Researcher: A tryptophan sits in a helix of our target, a bacterial integron cassette protein, with several aspartates elsewhere in the site. The binder is a nanobody, and both chains are numbered sequentially rather than by an antibody scheme.

Target: MNSKKPGASISPVEVVQIFGDGLQIRTHQGEFFLSYDDFPWFLDAPVGALRNVEEPAPGHFHWPELDVDLTDEMLAHPERFPLKSRL

Starting nanobody: QVQLVESGGGLVQAGGSLRLSCAASGSIDKIDLMGWYRQAPGKERELVAAITRRGSTKYADSVKGRFTISRDNAKNTVYLQMNSLKPEDTAVYYCNFLVQFTRDGDIVFEDYWGKGTPVTVSS

Computed backbone of the complex, before any changes:
């Protein structure tokens, strides 16, 4: 039995697991694997900082200890962002 | 309107060094990621190095140990120190900034690219 109330706005985002090559997170959109190759912001980050994720607005994810901001688009389409060939 | 200006390219002998700089003009809220790419004639543009706001770096295998990326957040400037240059490093080098803006309460990311600075390494 989860204790969530109808209409309550709590962060649905959570870090499911941390691997040597990336982290798995869960959002309302589903689960995403964020490889360190695609998401270098997380490289060399402490485990506690990686786990500390918030969703201050829908589809906007923030890691306060790392000062990293990601969007739904970045999670779903990492190929459109700068460590991949986009041009 | 953000514009990126590269400098520091040129002709250098193999084994030499160059330092590239790229600075942004204009009002910028937050530069999330800075990077250097290069494109040789007949080849695709490739990532050379990238650096995050926290200072984490990533390098192409072909340049590891020879190139060093750094950034100066106060000056909105990224640098690439290129040592032990080889003829295969000959390319046009482009800087790239991933910039974060707030628009209508939403966060938006936009890429900005420099016009490129040619580097020629002669044998």
């Amino acid at each position: 039995m989860n204790s969530k109330k109808p209409g309550a706005s709590i962060s649905p985002v959570e870090v499911v697991q941390i691997f040597g090559d990336g982290l798995q997170i869960r959002t309302h959109q589903g689960e995403f694997f964020l490889s360190y190759d695609d998401f270098p912001w997380f490289l060399d980050a402490p485990v506690g900082a990686l786990r500390n994720v918030e969703e201050p607005a829908p589809g906007h994810f923030h890691w306060p200890e790392l000062d990293v901001d990601l969007t739904d688009e970045m999670l779903a389409h990492p190929e459109r962002f700068p460590l991949k060939s986009r041009l | 309107q953000v514009q990126l200006v590269e400098s520091g390219g040129g002709l250098v002998q193999a084994g030499g060094s160059l330092r590239l700089s790229c600075a942004a003009s204009g009002s910028i809220d937050k530069i999330d990621l800075m990077g250097w790419y290069r494109q040789a004639p007949g080849k695709e543009r490739e990532l050379v190095a990238a650096i995050t706001r926290r200072g984490s770096t990533k390098y192409a295998d072909s340049v590891k140990g020879r190139f060093t990326i750094s950034r100066d957040n106060a000056k909105n400037t990224v640098y690439l120190q290129m040592n032990s240059l080889k003829p295969e490093d000959t390319a046009v080098y482009y800087c790239n900034f991933l910039v974060q803006f707030t628009r209508d309460g939403d966060i938006v990311f936009e890429d900005y690219w420099g016009k490129g600075t040619p580097v020629t390494v002669s044998s």

How do the two meet?

Modeller: Every structure and outcome here is computed, and none is measured. The tryptophan is the target's W41, contacted by binder residues D32 and L33 in CDR1, T52 in CDR2 and L98 in CDR3. The binder's K30, R53 and K58 form salt bridges with target aspartates. Each mutant is compared with the template, meaning the best design so far. Substitutions are always in the binder.

Researcher: What happens with T52V, R53Y and R54N in CDR2, plus I107F in CDR3?

Modeller: Predicted binding is reduced, and the mutant has no reliable pose. In the template, T52 rests on the target's P40 and W41, R53 pairs with D67, R54 hydrogen-bonds to the backbone of L43, and I107 lies against H60 and D69. Tyrosine cannot keep the salt bridge, but no substitution can be singled out.

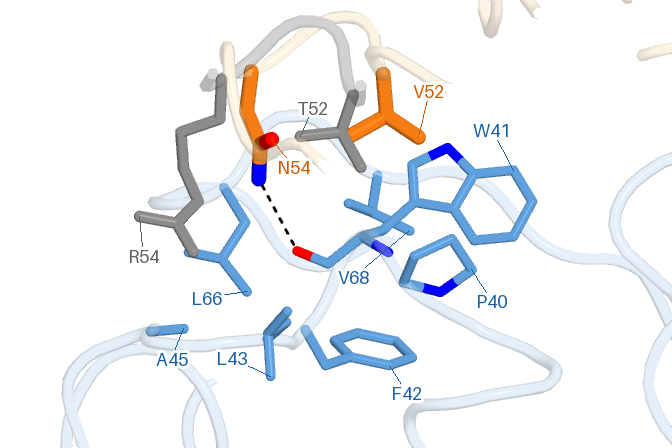
R54N and T52V near target P40, W41, L43 and L66, with old side chains gray, new ones orange and target residues blue. These views use one predicted model apiece and draw its polar contacts as dashes; the text counts only contacts that most of the models share.

Researcher: And R53I with K58R, both in CDR2?

Modeller: That comes out behind in the prediction, with no dependable placement. K58 pairs with the target's D37 and bonds to its backbone. Arginine keeps that positive charge, whereas isoleucine removes the one facing D67, making R53I the likelier suspect.

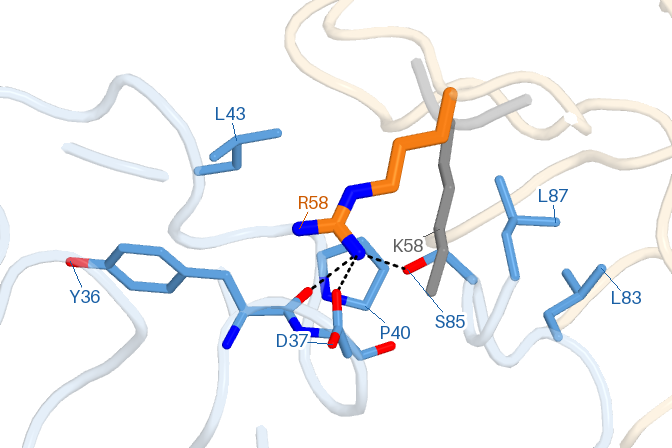
K58R near target Y36, D37 and P40.

Researcher: What about R54Y alone?

Modeller: It reduces predicted binding. R54 reaches the backbone of the target's L43 and leans on L66, while the tyrosine mutant finds no settled pose. A rigid ring may fit this loop surface less well than a flexible chain.

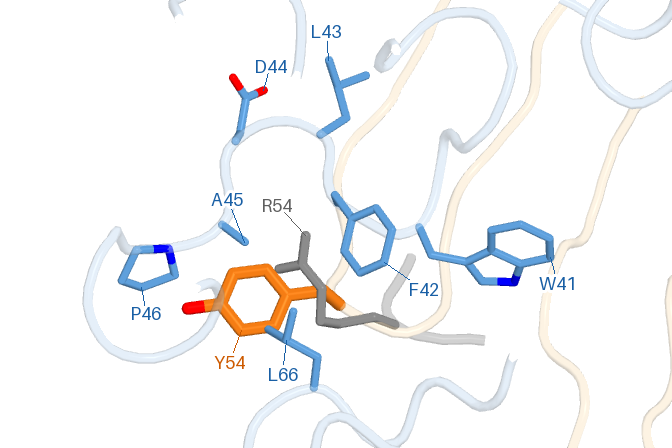
R54Y beside target L43, D44 and L66.

Researcher: Suppose we combine L33F in CDR1 with S56L in CDR2.

Modeller: The pair falls behind in the prediction, and its pose is uncertain. L33 sits against the target's W41 and L83, and S56 hydrogen-bonds to the backbone of L43. Both side chains grow and the serine hydroxyl disappears, so crowding or the lost bond could be responsible.

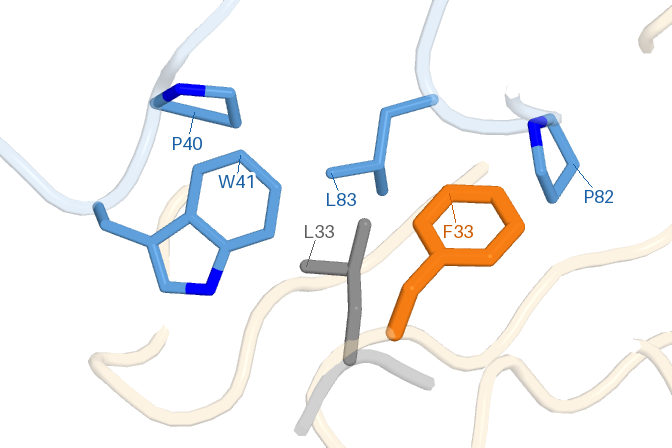
L33F near target P40, W41 and L83.

Researcher: How do D32L, R53I, K58N and V99L fare together?

Modeller: Predicted binding drops, with no convincing complex. The substitutions remove the side chain that hydrogen-bonds to the target's W41 and the charges that pair with D67 and D37. V99, in CDR3, has no steady contact to lose. The polar losses are a plausible cause, though they cannot be separated.

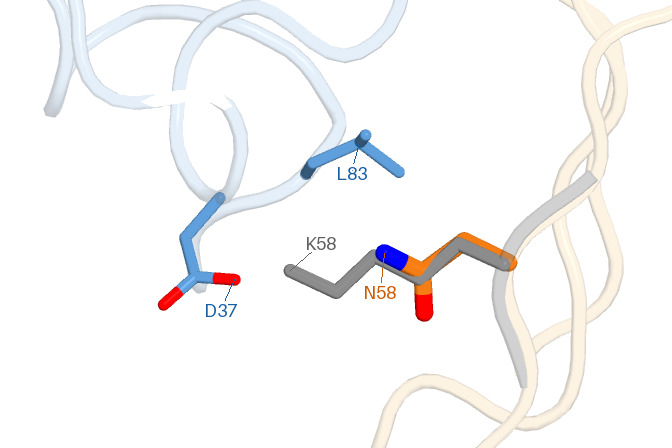
K58N overlaid on the template's pose, near target D37 and L83.

Researcher: And R53I with R54S?

Modeller: This mutant also comes out behind in the prediction. The arginines engage the target's D67, L43 and L66, and without them no clear pose emerges. Losing positive charge beside an acidic surface may contribute.

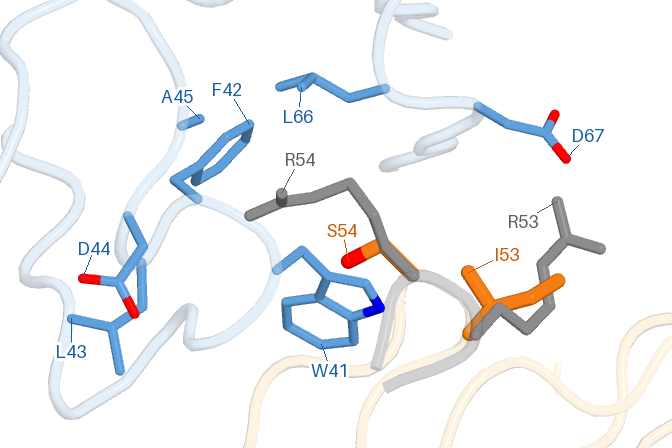
R54S and R53I overlaid on the template's pose, near target L43, L66 and D67.

Researcher: What do L33I and S56G do?

Modeller: They improve predicted binding, and this mutant becomes the template. The pose shifts. I33 keeps the target's W41 and trades L83 for P40 and K84. G56 gives up serine's hydrogen bond and only grazes L43 and D44, but the backbone of the binder's T57 now bonds to D44. T52 gains L43, and F109 gains W41 while leaving D69. The binder's Y37 and K58 lose their bonds to the target backbone. Glycine may let CDR2 settle closer, though the two substitutions share the credit.

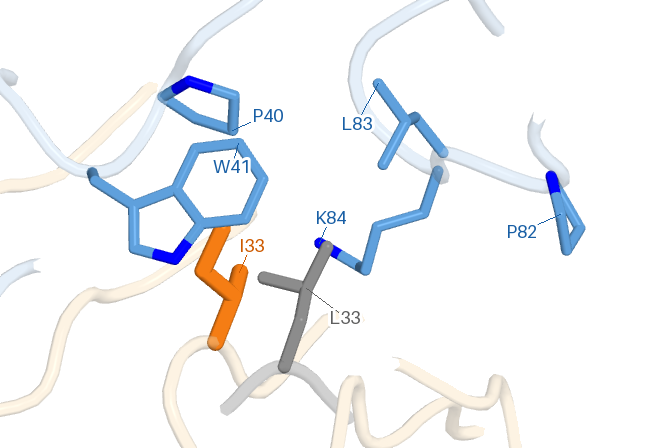
L33I among target P40, W41, L83 and K84.

Researcher: From that template, what about G56F?

Modeller: Predicted binding is sharply reduced, and no credible pose remains. Glycine lies right beside the target's L43 and D44, so a phenyl ring probably has no room there.

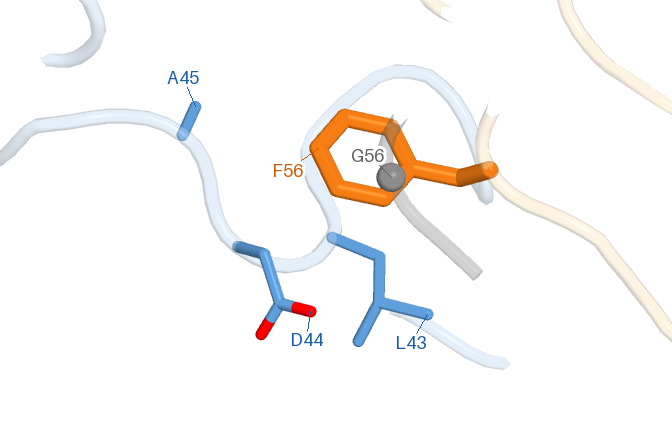
G56F beside target L43, D44 and A45.

Researcher: And I107P with E110D in CDR3?

Modeller: Predicted binding is essentially unchanged, so the template stays. Proline covers the target's H60, D69 and T71 just as isoleucine does, suggesting that a compact nonpolar side chain is enough on these strands. Neither acid at binder position 110 makes a lasting contact.

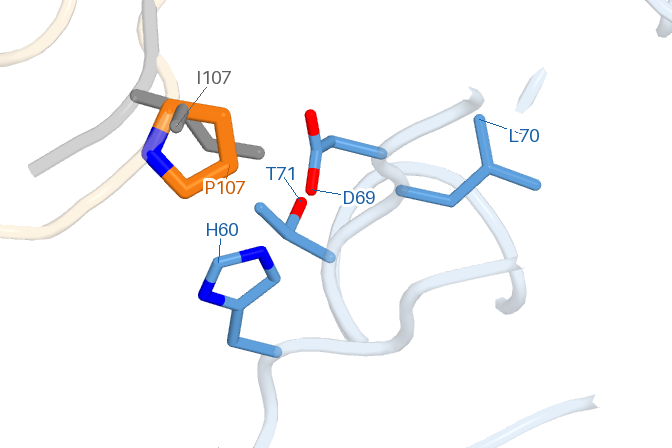
I107P against target H60, D69 and T71.

Researcher: What if the substitution is I107K?

Modeller: Lysine comes out behind in the prediction. It forms a salt bridge with the target's D69 but loses the packing on H60 and T71. The new charge pair apparently does not make up for that lost coverage.

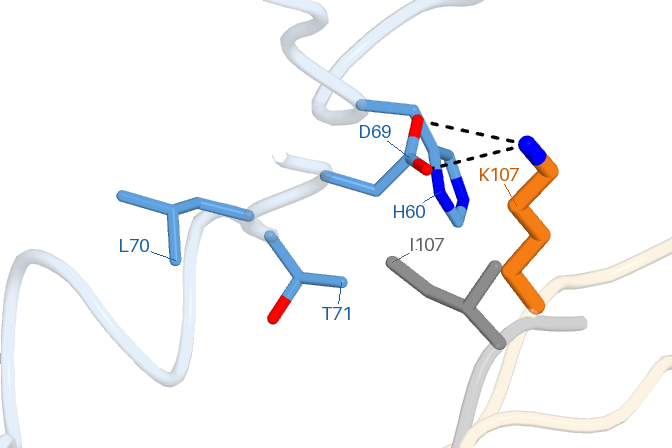
I107K near target H60, D69 and T71.

Researcher: How about R53H with G56E?

Modeller: The prediction puts it far behind, without a stable placement. Histidine is shorter than arginine and mostly neutral, a poor partner for the target's D67. Glutamate adds bulk and negative charge next to D44. Either could be damaging.

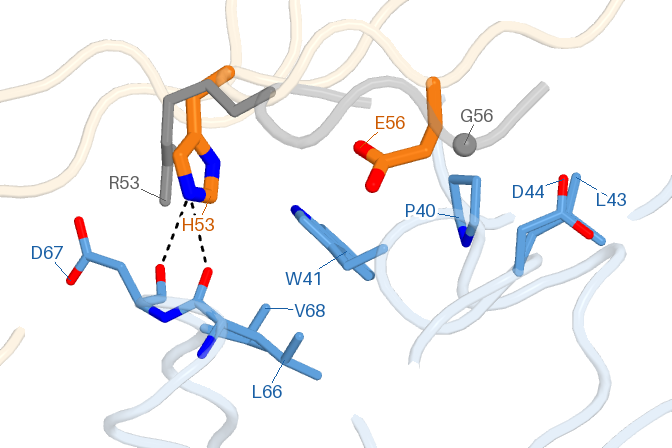
R53H and G56E near target L43, D44 and D67.

Researcher: And G56K?

Modeller: Predicted binding is greatly reduced, and the pose is unresolved. Lysine could in principle pair with the target's D44, yet it fares badly, as phenylalanine does. That points to space, or to glycine's backbone flexibility, more than to charge.

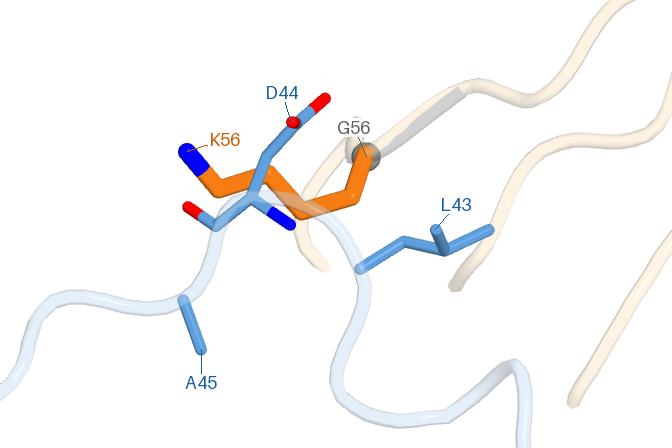
G56K overlaid on the template's pose, beside target L43, D44 and A45.

Researcher: Take R54W, L98N, I107Y and F109R together.

Modeller: They come out far behind in the prediction, with no trustworthy pose. In this template R54 bonds to the backbone of the target's E65 and touches L66, L98 packs against W41, and F109 against W41 and M74. Making those last two binder residues polar probably weakens the tryptophan's nonpolar surroundings, but the new rings at 54 and 107 may matter too.

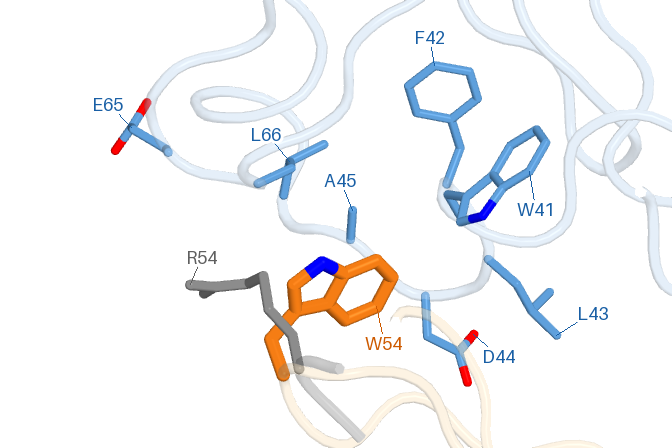
R54W near target L43, E65 and L66.

Researcher: What about D32R, I33W, K58M and I107Y?

Modeller: Predicted binding falls steeply, and the binder has no definite position. D32 and I33 both contact the target's W41, and larger replacements could crowd it. Methionine cannot keep the salt bridge to D37, and tyrosine adds bulk by H60. Their separate effects are unknown.

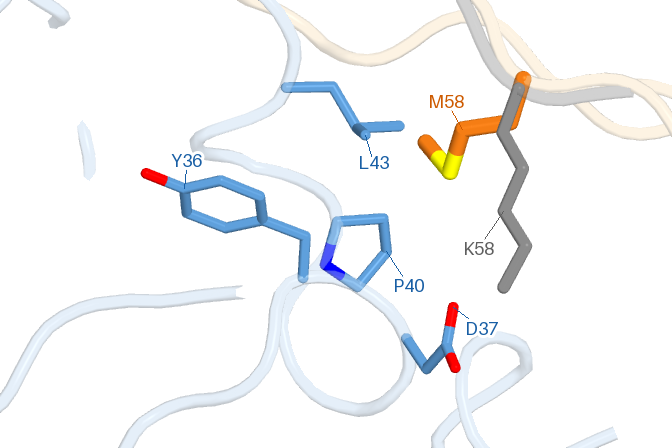
K58M overlaid on the template's pose, near target Y36, D37 and P40.

Researcher: And L98G with D111W in CDR3?

Modeller: That pair lands far behind in the prediction and yields no reliable complex. Glycine removes the side chain resting on the target's W41, while tryptophan puts a large ring where D111 meets P82. A gap, a clash or both could explain it.

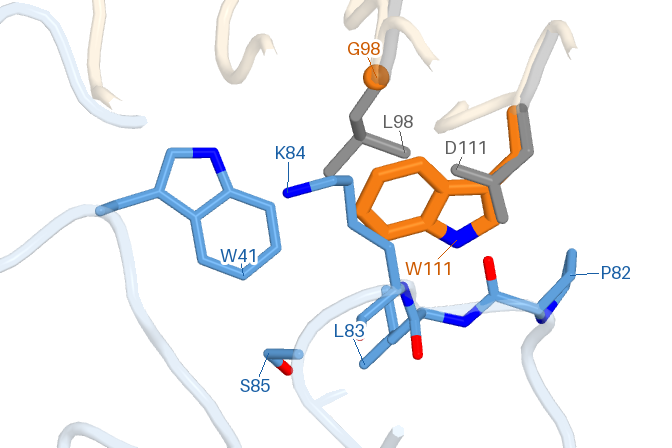
D111W and L98G overlaid on the template's pose, near target W41, P82 and L83.

Researcher: What does R53D do by itself?

Modeller: It causes a large loss of predicted binding, and no pose holds. Arginine's salt bridge with the target's D67 is replaced by an acid facing an acid. Because this substitution stands alone, it is the clearest sign that the position needs to complement that charge.

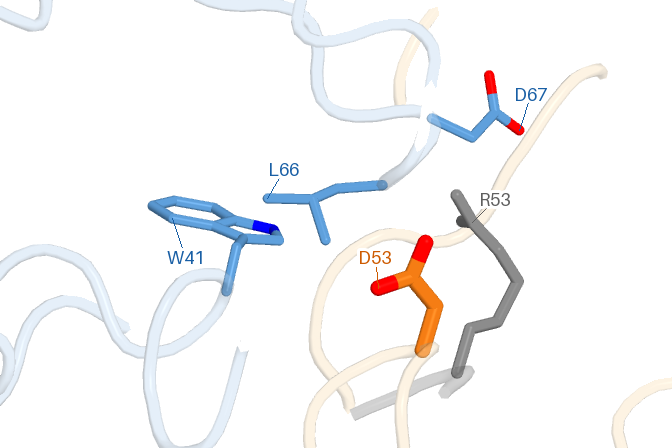
R53D near target W41, L66 and D67.

Researcher: How do D32S, R54M, I107V and F109R turn out?

Modeller: Predicted binding is much reduced, again with an uncertain pose. The template's D32 and F109 both contact the target's W41, R54 bonds to the E65 backbone, and I107 covers H60, D69 and T71. Arginine in place of the ring against W41 and M74 is a reasonable suspect, but it is never tested alone.

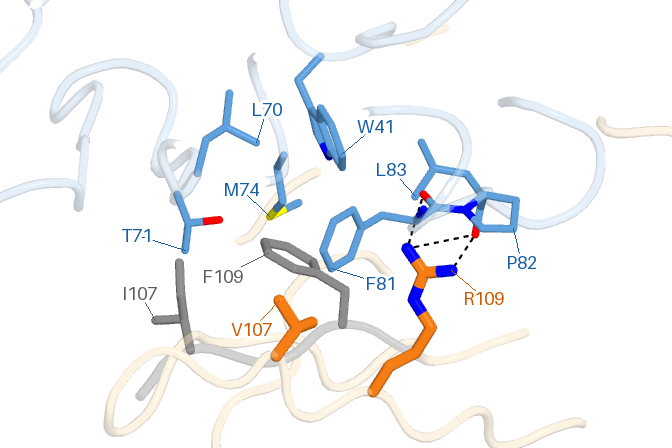
F109R and I107V near target W41, T71 and M74.

Researcher: What about A50L in CDR2?

Modeller: Leucine comes out ahead in the prediction and joins the template. Alanine has no steady contact in the shifted pose, whereas leucine reaches the target's P40 and K84, probably filling spare space with nonpolar surface. The binder's K30 also gains packing on D67, while T52 loses L43.

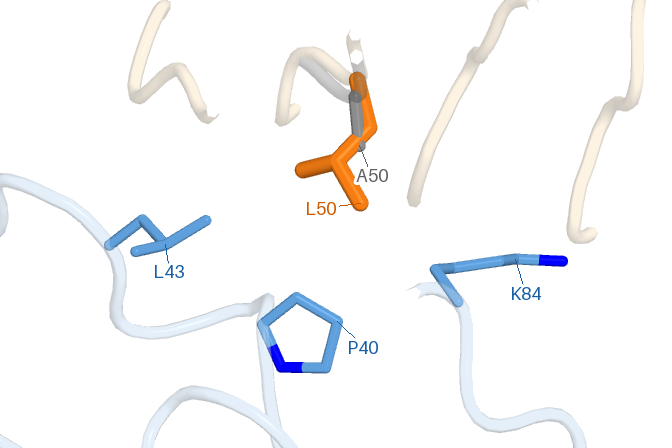
A50L near target P40, L43 and K84.

Researcher: And R54N, D104G, D106L and I107P?

Modeller: Predicted binding is improved, and all four are carried forward. In the template, R54 now bonds to the backbone of the target's D44 and touches P46 and L66. N54 instead bonds to the L66 backbone while still packing on that residue. P107 keeps H60, D69 and T71. In CDR3, neither aspartate has a steady contact, G104 gains none, and L106 just brushes H60. Removing two acids near an acidic target may help, but no substitution is isolated. R54N also appears in the first mutant, so that loss does not rule out asparagine here.

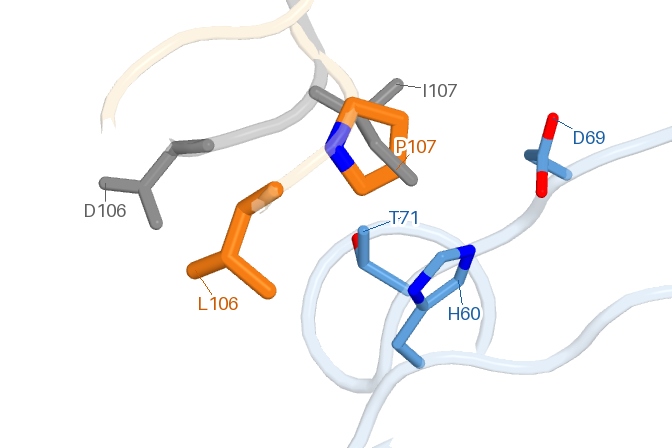
I107P and D106L near target H60, D69 and T71.

Researcher: Which design is best overall?

Modeller: That one, carrying L33I, A50L, R54N, S56G, D104G, D106L and I107P. It comes out far ahead of the start in the prediction, although confidence in its interface is only moderate.

Final nanobody: QVQLVESGGGLVQAGGSLRLSCAASGSIDKIDIMGWYRQAPGKERELVALITRNGGTKYADSVKGRFTISRDNAKNTVYLQMNSLKPEDTAVYYCNFLVQFTRGGLPVFEDYWGKGTPVTVSS

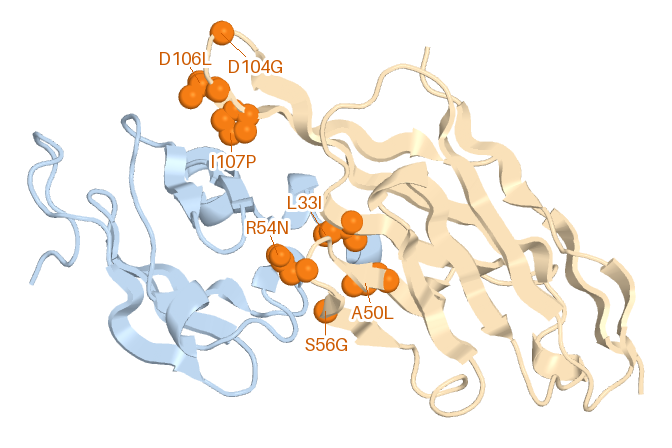
The final complex, with the target pale blue, the binder pale orange and side chains that differ from the start as orange spheres.

Researcher: So what does this target want from a binder?

Modeller: The predictions favor a close, largely nonpolar fit around the target's P40 and W41, supplied by binder residues I33, L50, T52, L98 and F109, with D32 hydrogen-bonding to the tryptophan. Around that, they favor polar partners for the target's aspartates: K30 and R53 for D67, K30 and Q100 for D69, and K58 for D37. Of these, R53 has the most direct support.

They also favor glycine at binder position 56, beside the T57 backbone bond to D44, and a compact nonpolar residue such as isoleucine or proline at 107. Position 54 accommodates arginine or asparagine, each able to bond to the target backbone.

They disfavor large side chains at 56, an acid at 53, tyrosine at 54 and lysine at 107. Stripping or crowding the residues around W41 also looks unfavorable, though that evidence comes only from combined substitutions.